A surface built from small helical side chains, an exposed strand edge and scattered charges poses a mixed chemical problem: a binder has to cover nonpolar patches without leaving the polar groups between them short of partners. The target here was an alpha/beta hydrolase fold, possibly one domain of a larger protein, and the binder was a 65-residue miniprotein. Every structure and binding outcome below was computed, and none was measured.

Target sequence: MTERGVVLWIHGGGWRARAEEDGAALTAHGLRVVPARYRLAPEARWPAQLDDVRAEARRARAESGGLPLLVAGDSAGGMLALQLGLRGVDRPDDVAAVLAYWSPVDPLEPDWKQLRRGDDPWADLLGHPPATDDPPTLDTTVTSHIGNRVPVLLVHGADDRAVPASQSVGLTAALLAAGHPVHSWLTHGGHALPLDRPDLRAATAAFLDHVLPPA

Starting binder: MFFFLLGDDDVTEENIKKIRDLALSQLNRTFKGYDIKLKEELKEIKVDGETIKYVDFTVEVKPKK

Structure prediction before any mutation:
């Protein structure tokens, strides 16, 4: 069977830790999965993480044999996938699609601020607390970069206590207002759901069938 | 195109209400000055021979009078 594309998998961990989740479940959808590495906060600050995943994407594309390049990630890694897909790697729309699972997107959103009052990984990412009228905060805010039409999948558990589901729903609303292609799947459960759970597998498959040629 | 999907195993009134309330909260923040209406439709999708039931939420946006 011919591969449908190459997906750069960007791991979670609050931008502060390595994670073992490597997106291998995505191979069931006909994707070749390439794990990305990036420098960790707080030792490296934004945009080091974005710079690193962009470099990983260039390498994955060079080795892709002309297959479409997708970017995907869970939790903190999904934020980086969104940033990369909405900005582009070398050109504004040169990513075929973004798959973001339970991803933080807006550090000033009220539910995020309330939930993360005692431990906000965005502060480690920036090197200071997120703030209104702060250009680095704005640069990390995913909605600041809406402007292309790269299709986006958002998946979130409604009971997520690490990244509130309002993050994905809020981004969905912003993408809809911009006329941006988006599939948004809200489901039961908390943080870090199994990617091969039947409903998540179905949501991913439906999105990929919509945005990629048949396998 | 506007849709929100809910996983098959928990297509329950409680979960539908939870998702609806969350969606309306965020949509009202984005579309200030508009009335937001969610239409709900139970649908099915087939993956690898499995049938998954979900609720498709269609968003209707109308300026307030």
């Amino acid at each position: 069977m011919t591969e449908r594309g190459v997906v750069l998998w960007i791991h979670g961990g609050g931008w502060r830790a390595r994670a073992e989740e490597d997106g291998a479940a995505l191979t069931a959808h006909g994707l070749r999965v390439v794990p990305a590495r990036y420098r960790l906060a707080p030792e490296a600050r934004w945009p080091a993480q974005l710079d690193d995943v962009r470099a990983e994407a260039r390498r994955a594309r060079a080795e892709s044999g002309g297959l479409p390049l997708l970017v995907a990630g869970d939790s903190a890694g999904g934020m980086l996938a969104l940033q990369l897909g909405l900005r582009g790697v070398d050109r504004p729309d040169d990513v075929a699609a973004v798959l973001a699972y339970w991803s933080p997107v807006d550090p000033l959103e009220p539910d995020w601020k309330q939930l993360r009052r005692g431990d906000d990984p965005w502060a480690d990412l920036l090197g200071h607390p997120p703030a209104t009228d702060d250009p680095p905060t704005l640069d990390t805010t995913v909605t600041s970069h809406i402007g292309n039409r790269v299709p986006v999948l958002l998946v979130h558990g409604a009971d997520d206590r690490a990244v509130p589901a309002s993050q994905s729903v809020g981004l969905t609303a912003a993408l809809l207002a911009a006329g941006h292609p988006v599939h948004s799947w809200l489901t039961h459960g908390g943080h870090a759901l199994p990617l091969d759970r039947p409903d998540l597998r179905a949501a991913t498959a439906a999105f990929l069938d919509h945005v990629l040629p048949p396998a | 195109m506007f849709f929100f999907l809910l996983g098959d195993d928990d297509v329950t009134e409680e979960n539908i209400k939870k998702i609806r309330d969350l969606a309306l909260s965020q949509l009202n923040r984005t579309f200030k000055g508009y009335d937001i209406k969610l239409k709900e439709e139970l649908k099915e999708i087939k993956v690898d021979g499995e049938t998954i039931k979900y609720v498709d939420f269609t968003v209707e946006v109308k300026p307030k009078k």

Residue numbers up to 65 refer to the binder unless marked otherwise, and higher ones to the target. In the starting model, the binder's first strand paired with the target backbone at Ser184 and Leu186. Its helix lay along Ala165 to Ala177, while its other strands reached Trp185 and the stretch from Pro198 to Ala202. Each mutant was made from, and compared with, the best design so far, called the reference.

## Mutant 1: positions 1 and 48

Changing methionine 1 to isoleucine and aspartate 48 to glutamine left predicted binding essentially unchanged. Met1 had grazed Leu176 and Val182, whereas Ile1 rested against His183 and His210. Gln48 replaced a salt bridge to Arg201 with a hydrogen bond and packing. The starting design remained the reference.

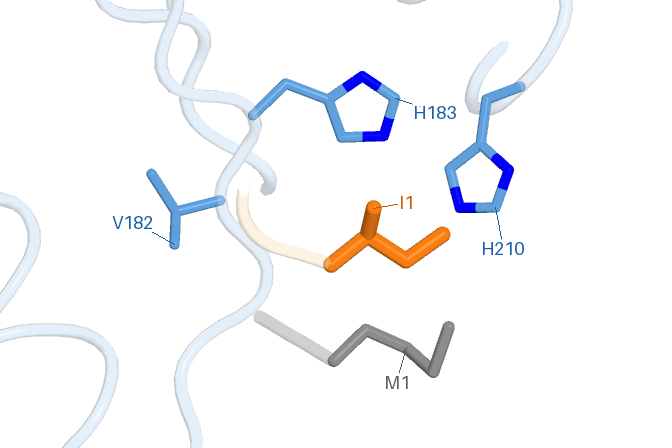
Methionine 1 to isoleucine near target Val182, His183 and His210, with the old side chain gray, the new one orange and the target residues blue. The close-ups each come from a single predicted structure, whose polar contacts are dashed; some don't hold up in repeat predictions, and the text doesn't count them.

## Mutant 2: positions 5, 10, 30 and 65

Leucine 5 to alanine, aspartate 10 to threonine, threonine 30 to alanine and lysine 65 to glutamine made no appreciable difference to predicted binding and were not kept. Ala5 still met Trp185 and bonded to the Leu186 backbone, though the bond to Ser184 was gone. Ala30 covered Ala173 as threonine had, and positions 10 and 65 had no lasting contact before or after.

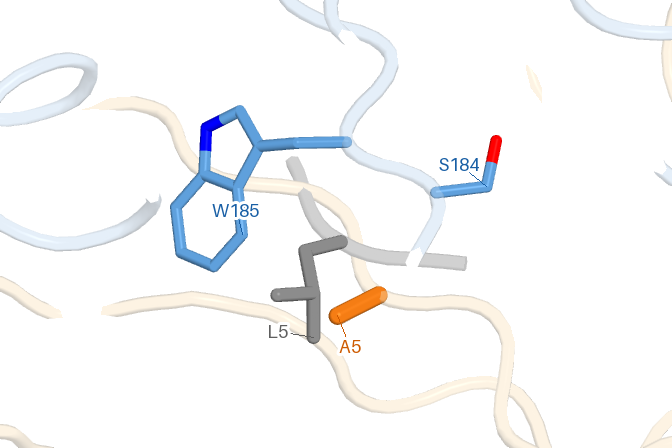
Leucine 5 to alanine beside target Ser184 and Trp185.

## Mutant 3: positions 1, 2, 4 and 18

With methionine 1 to glycine, phenylalanine 2 to isoleucine, phenylalanine 4 to tyrosine and lysine 18 to arginine, predicted binding improved. Phe4 had faced Val169, Thr172 and Ser184. Tyr4 instead took over Leu5's role, lying against Trp185 and pairing with the backbone of Ser184 and Leu186, which suggested that the strand had slid by one residue.

Ile2 gave up the packing against Leu176, Gly1 stayed marginal, and Arg18 preserved the salt bridge to Asp159. The new register may have fitted better, but no single mutation could be credited. All four entered the reference.

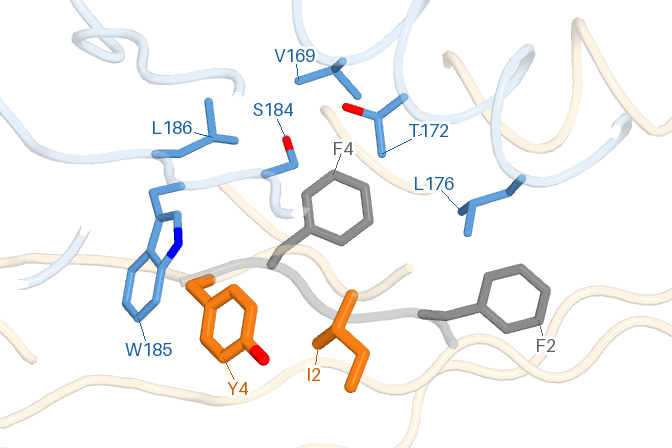
Phenylalanine 4 to tyrosine and phenylalanine 2 to isoleucine, with target Val169, Thr172, Leu176 and Ser184 to Leu186.

## Mutant 4: positions 5, 6, 22 and 48

Leucine 5 to lysine, leucine 6 to arginine, leucine 22 to phenylalanine and aspartate 48 to lysine sharply reduced predicted binding. The binder could not be placed reliably, so only the old contacts offered clues. Leu6 had covered Trp185, Thr187 and Asp199, Leu22 had fitted against Ala165, Ser166 and Val169, and Asp48 had paired with Arg201. Lost nonpolar packing, crowding and charge repulsion were all plausible causes.

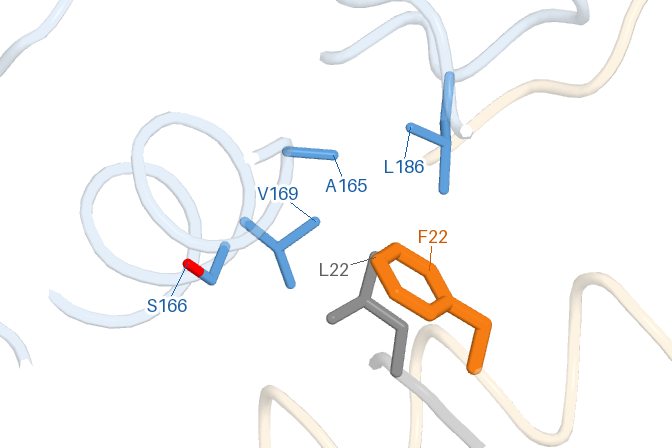
Leucine 22 to phenylalanine, with target Ala165, Ser166, Val169 and Leu186.

## Mutant 5: positions 5 and 10

When leucine 5 to lysine was paired with aspartate 10 to glutamate, predicted binding was reduced. Leu5 had only skimmed Leu186 and Thr187, while Lys5 bonded to their backbone and lay against Trp185 and Asp199. Glu10 kept the contact with His188 but came close to Asp159. Repulsion between those acids, or the cost of partly burying lysine, may have outweighed the added contacts.

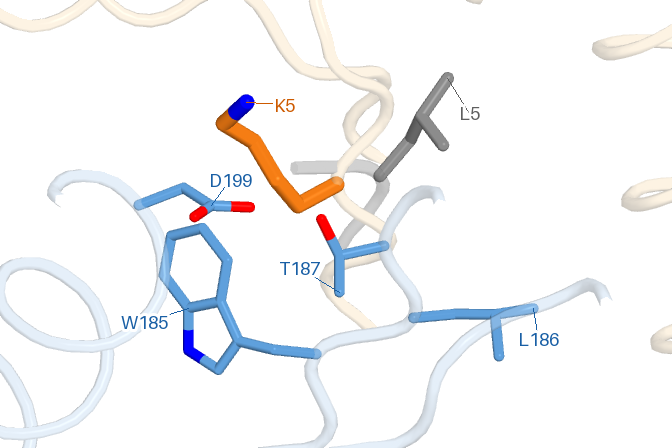
Leucine 5 to lysine beside target Trp185, Leu186, Thr187 and Asp199.

## Mutant 6: positions 48 and 54

Aspartate 48 to leucine with tyrosine 54 to isoleucine also reduced predicted binding. Leu48 reached Ala205 but could not form the salt bridge to Arg201, and Ile54 hardly met Trp185, where the tyrosine ring had rested. Ile52 also came away from Pro198 and Asp199. The aliphatic replacements apparently could not make up for a charge pair and an aromatic contact.

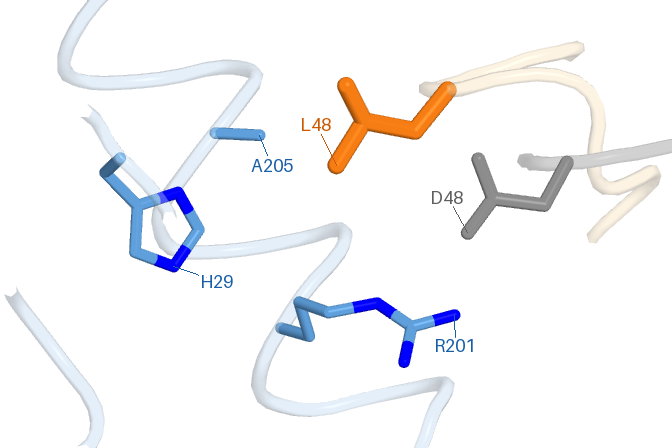
Aspartate 48 to leucine near target His29, Arg201 and Ala205, with the old binder overlaid on the new pose.

## Mutant 7: positions 1, 6, 7 and 26

This mutant combined glycine 1 to tryptophan, leucine 6 to histidine, glycine 7 to glutamine and glutamine 26 to histidine, and predicted binding was reduced. Trp1 made only glancing contacts, Gln7 found no steady partner, and His26 covered Ser166, Val169 and Gly170 as before. The clearest change, and a possible cause, was that His6 met His188 in place of Trp185, Thr187 and Asp199.

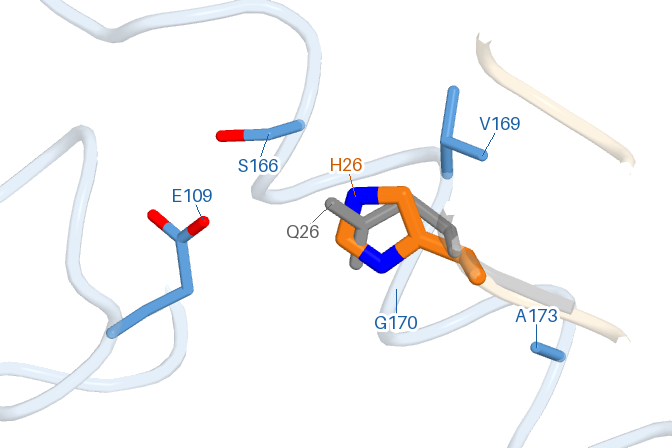
Glutamine 26 to histidine among target Glu109, Ser166, Val169, Gly170 and Ala173.

## Mutant 8: positions 23 and 25

Alanine 23 to isoleucine and serine 25 to arginine improved predicted binding. The larger Ile23 pressed against Val169, which alanine had scarcely reached. Arg25 formed a salt bridge with Asp111, where serine had had no stable partner. Either gain could have outweighed the contacts lost between Asp10 and His188 and between Ile19 and Leu186. Both mutations were carried forward.

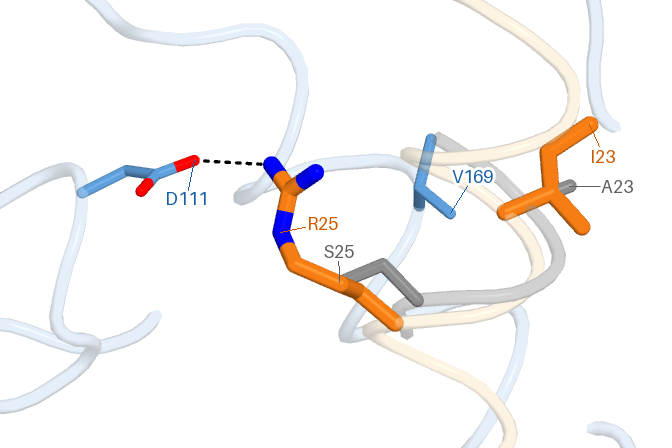
Alanine 23 to isoleucine and serine 25 to arginine, with target Asp111 and Val169.

## Mutant 9: positions 4 and 31

After tyrosine 4 to histidine and phenylalanine 31 to tryptophan, predicted binding was reduced. In the new reference, Phe3 occupied the site at Ser184, Trp185 and Leu186, with Tyr4 against Leu186 and Thr187. His4 took that site, Phe3 moved toward Val169 and Thr172, and Ile2 left Thr172. Trp31 simply retained the contact with Ala177. The strand shift may have been costly, though it could not be separated from the larger ring at 31.

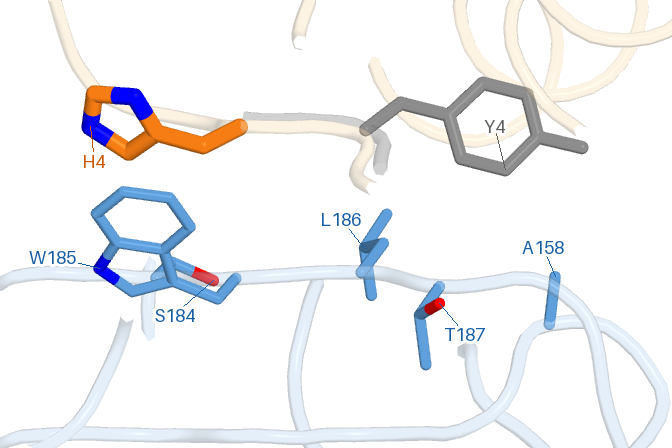
Tyrosine 4 to histidine, with target Ala158 and Ser184 to Thr187.

## Mutant 10: positions 5 and 59

Leucine 5 to proline plus valine 59 to isoleucine gave reduced predicted binding. Pro5 still covered Trp185, Thr187 and Asp199, but its backbone bonded to His188 instead of Leu186. Proline has no amide hydrogen to donate, so it probably suited strand pairing poorly. Position 59 remained at the fringe of Leu176, and changes elsewhere were mixed.

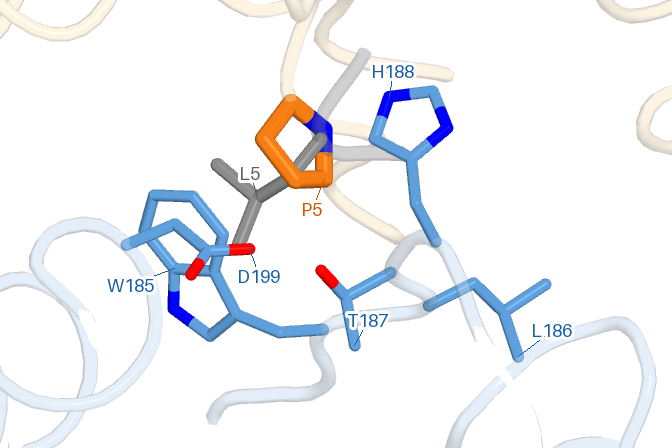
Leucine 5 to proline beside target Trp185 to His188 and Asp199.

## Mutant 11: positions 3, 5, 7 and 47

Phenylalanine 3 to isoleucine, leucine 5 to histidine, glycine 7 to tyrosine and valine 47 to arginine greatly reduced predicted binding. Ile3 lost the backbone bonds to Ser184 and Leu186 and most of the contact with Trp185, which Tyr54 also left. His5 kept Trp185 and Leu186 but lost Thr187 and Asp199. Tyr7 reached His188 and Asp199, and Arg47 paired with Asp209, but these outer gains apparently could not offset a loosened centre.

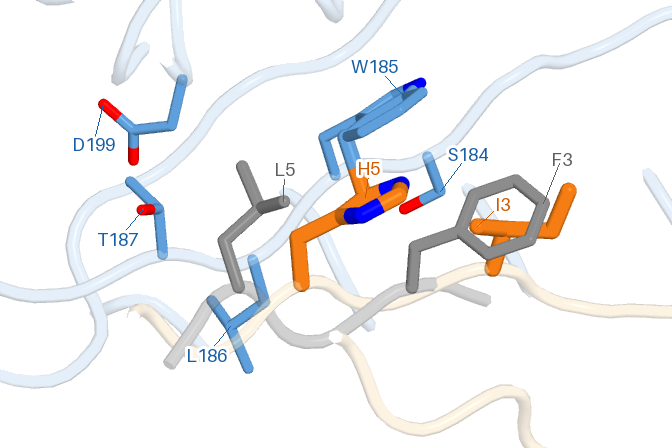
Leucine 5 to histidine and phenylalanine 3 to isoleucine, with target Ser184 to Thr187 and Asp199.

## Mutant 12: positions 26, 31, 48 and 52

With glutamine 26 to tyrosine, phenylalanine 31 to leucine, aspartate 48 to tryptophan and isoleucine 52 to tryptophan, predicted binding was much reduced. Tyr26 lost the hydrogen bond to Glu109 and the contact with Gly170, and Leu31 no longer held Ala177. Trp48 spread over target Ala28, His29, Arg201 and Ala205 at the expense of the salt bridge, while Trp52 added Ala202. The extra bulk seemed a poor exchange for the polar pairings and helix fit.

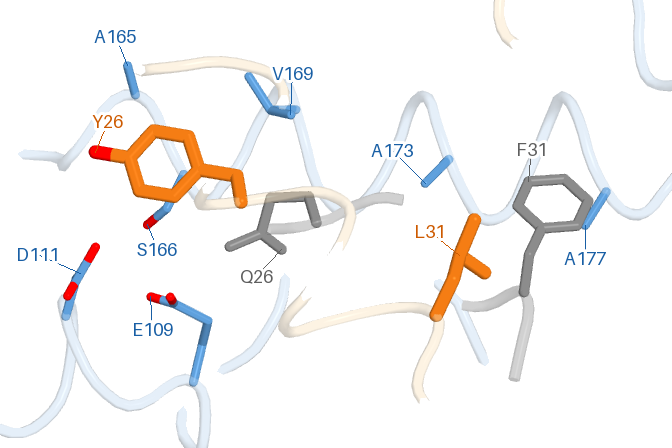
Glutamine 26 to tyrosine and phenylalanine 31 to leucine, with target residues including Glu109, Ser166, Val169 and Ala177.

## Mutant 13: positions 2 and 3

Isoleucine 2 to serine and phenylalanine 3 to methionine caused a large reduction in predicted binding. Ser2 let go of Thr172 and Ser184, and Met3 turned to Val169 and Thr172. Tyr4 inherited the backbone pairing and the place against Trp185, which Leu5 left. Since backbone bonds can form with most sequences, the original side chains had probably helped to fix the register.

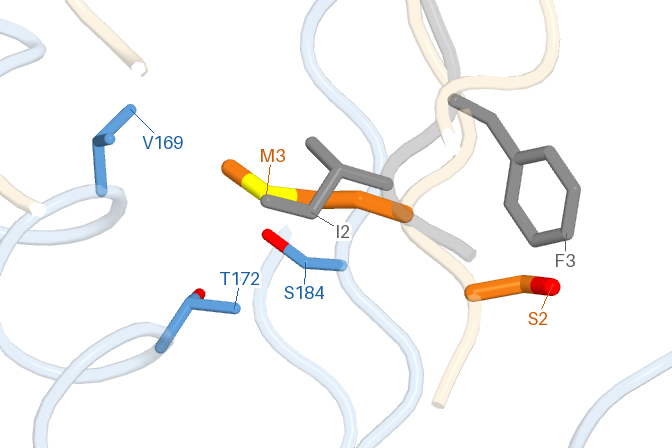
Phenylalanine 3 to methionine and isoleucine 2 to serine near target Val169, Thr172 and Ser184, with the old binder overlaid on the new pose.

## Mutant 14: positions 6 and 22

Changing leucine 6 to phenylalanine and leucine 22 to glutamate strongly reduced predicted binding. Position 6 only brushed His188 either way, but Glu22 abandoned Ala165, Ser166 and Val169. The links from Arg18 to Asp159, Ile23 to Val169 and Gln26 to Glu109 also disappeared. A carboxylate is costly to bury against a largely nonpolar patch, and it may have displaced the helix.

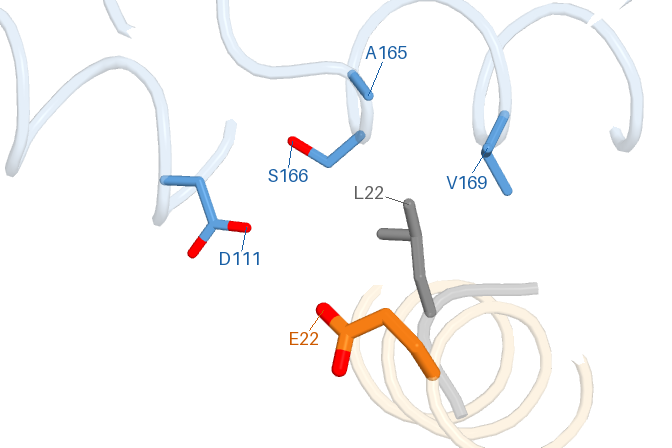
Leucine 22 to glutamate, with target Asp111, Ala165, Ser166 and Val169.

## Mutant 15: positions 26 and 47

Glutamine 26 to glutamate and valine 47 to phenylalanine improved predicted binding, and both joined the reference. Val47 had touched Pro198 and Ala202, whereas Phe47 lay across Arg201, Ala202 and Ala205, a plausible seat for a flat ring. Gly1 gained backbone bonds to Val182 and Ser184, and Ile2 reached Leu176, although Ile23 left Val169.

Glu26 stayed on Val169 and Gly170 but traded the hydrogen bond to Glu109 for a like-charge approach. Its contacts did not explain the gain, and neither mutation was tested alone.

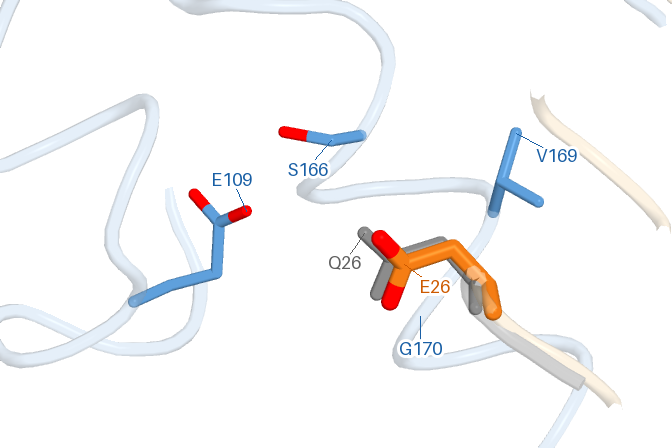
Glutamine 26 to glutamate, with target Glu109, Ser166, Val169 and Gly170.

## Mutant 16: positions 22 and 54

Leucine 22 to glycine and tyrosine 54 to leucine reduced predicted binding. Gly22 kept only a trace of contact with Val169, while Leu54 still lay against Trp185. Gly1 lost its backbone bonds, and Glu26 drew near Asp111. Glycine probably both uncovered the patch at Ala165, Ser166 and Val169 and weakened the helix, though the missing ring at 54 may have contributed.

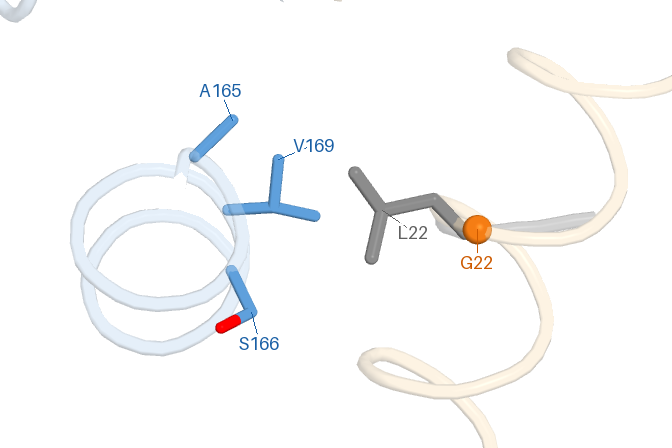
Leucine 22 to glycine beside target Ala165, Ser166 and Val169.

## What the target wanted

The best design was mutant 15, which also carried the mutations of mutants 3 and 8. Its predicted binding was greatly improved over the start, and its interface was modelled with confidence.

Final binder: GIFYLLGDDDVTEENIKRIRDLILRELNRTFKGYDIKLKEELKEIKFDGETIKYVDFTVEVKPKK

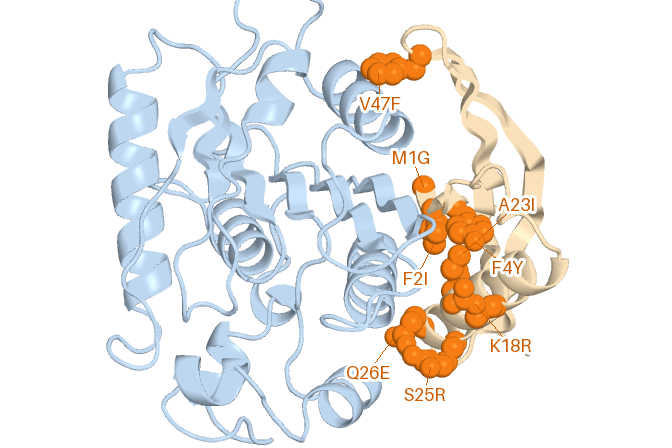
The final complex, with the target pale blue, the binder pale orange and side chains that differ from the start as orange spheres.

The predictions favored a binder strand paired with the target edge from Val182 to Leu186, with nonpolar Ile2 against Thr172 and Leu176 and aromatic residues at 3 and 4. Phe3, Leu5, Ile45 and Tyr54 gathered around target Trp185. On the binder helix, they favored leucine at 22 against Ala165, Ser166 and Val169, and phenylalanine at 31 against Ala177. The best design also placed a ring at 47 over Ala202 and Ala205 and matched charges around the rim: Arg18 with Asp159, Arg25 with Glu109 and Asp111, and Asp48 with Arg201.

The predictions disfavored combinations that removed the ring at 3 or 54, put proline, lysine or histidine at 5, made 22 charged, aromatic or tiny, or gave 48 a hydrophobic or positive side chain. Because mutations always came in groups, each preference remained an inference. New contacts at the rim generally did not pay when the strand pairing or helix packing was lost along the way.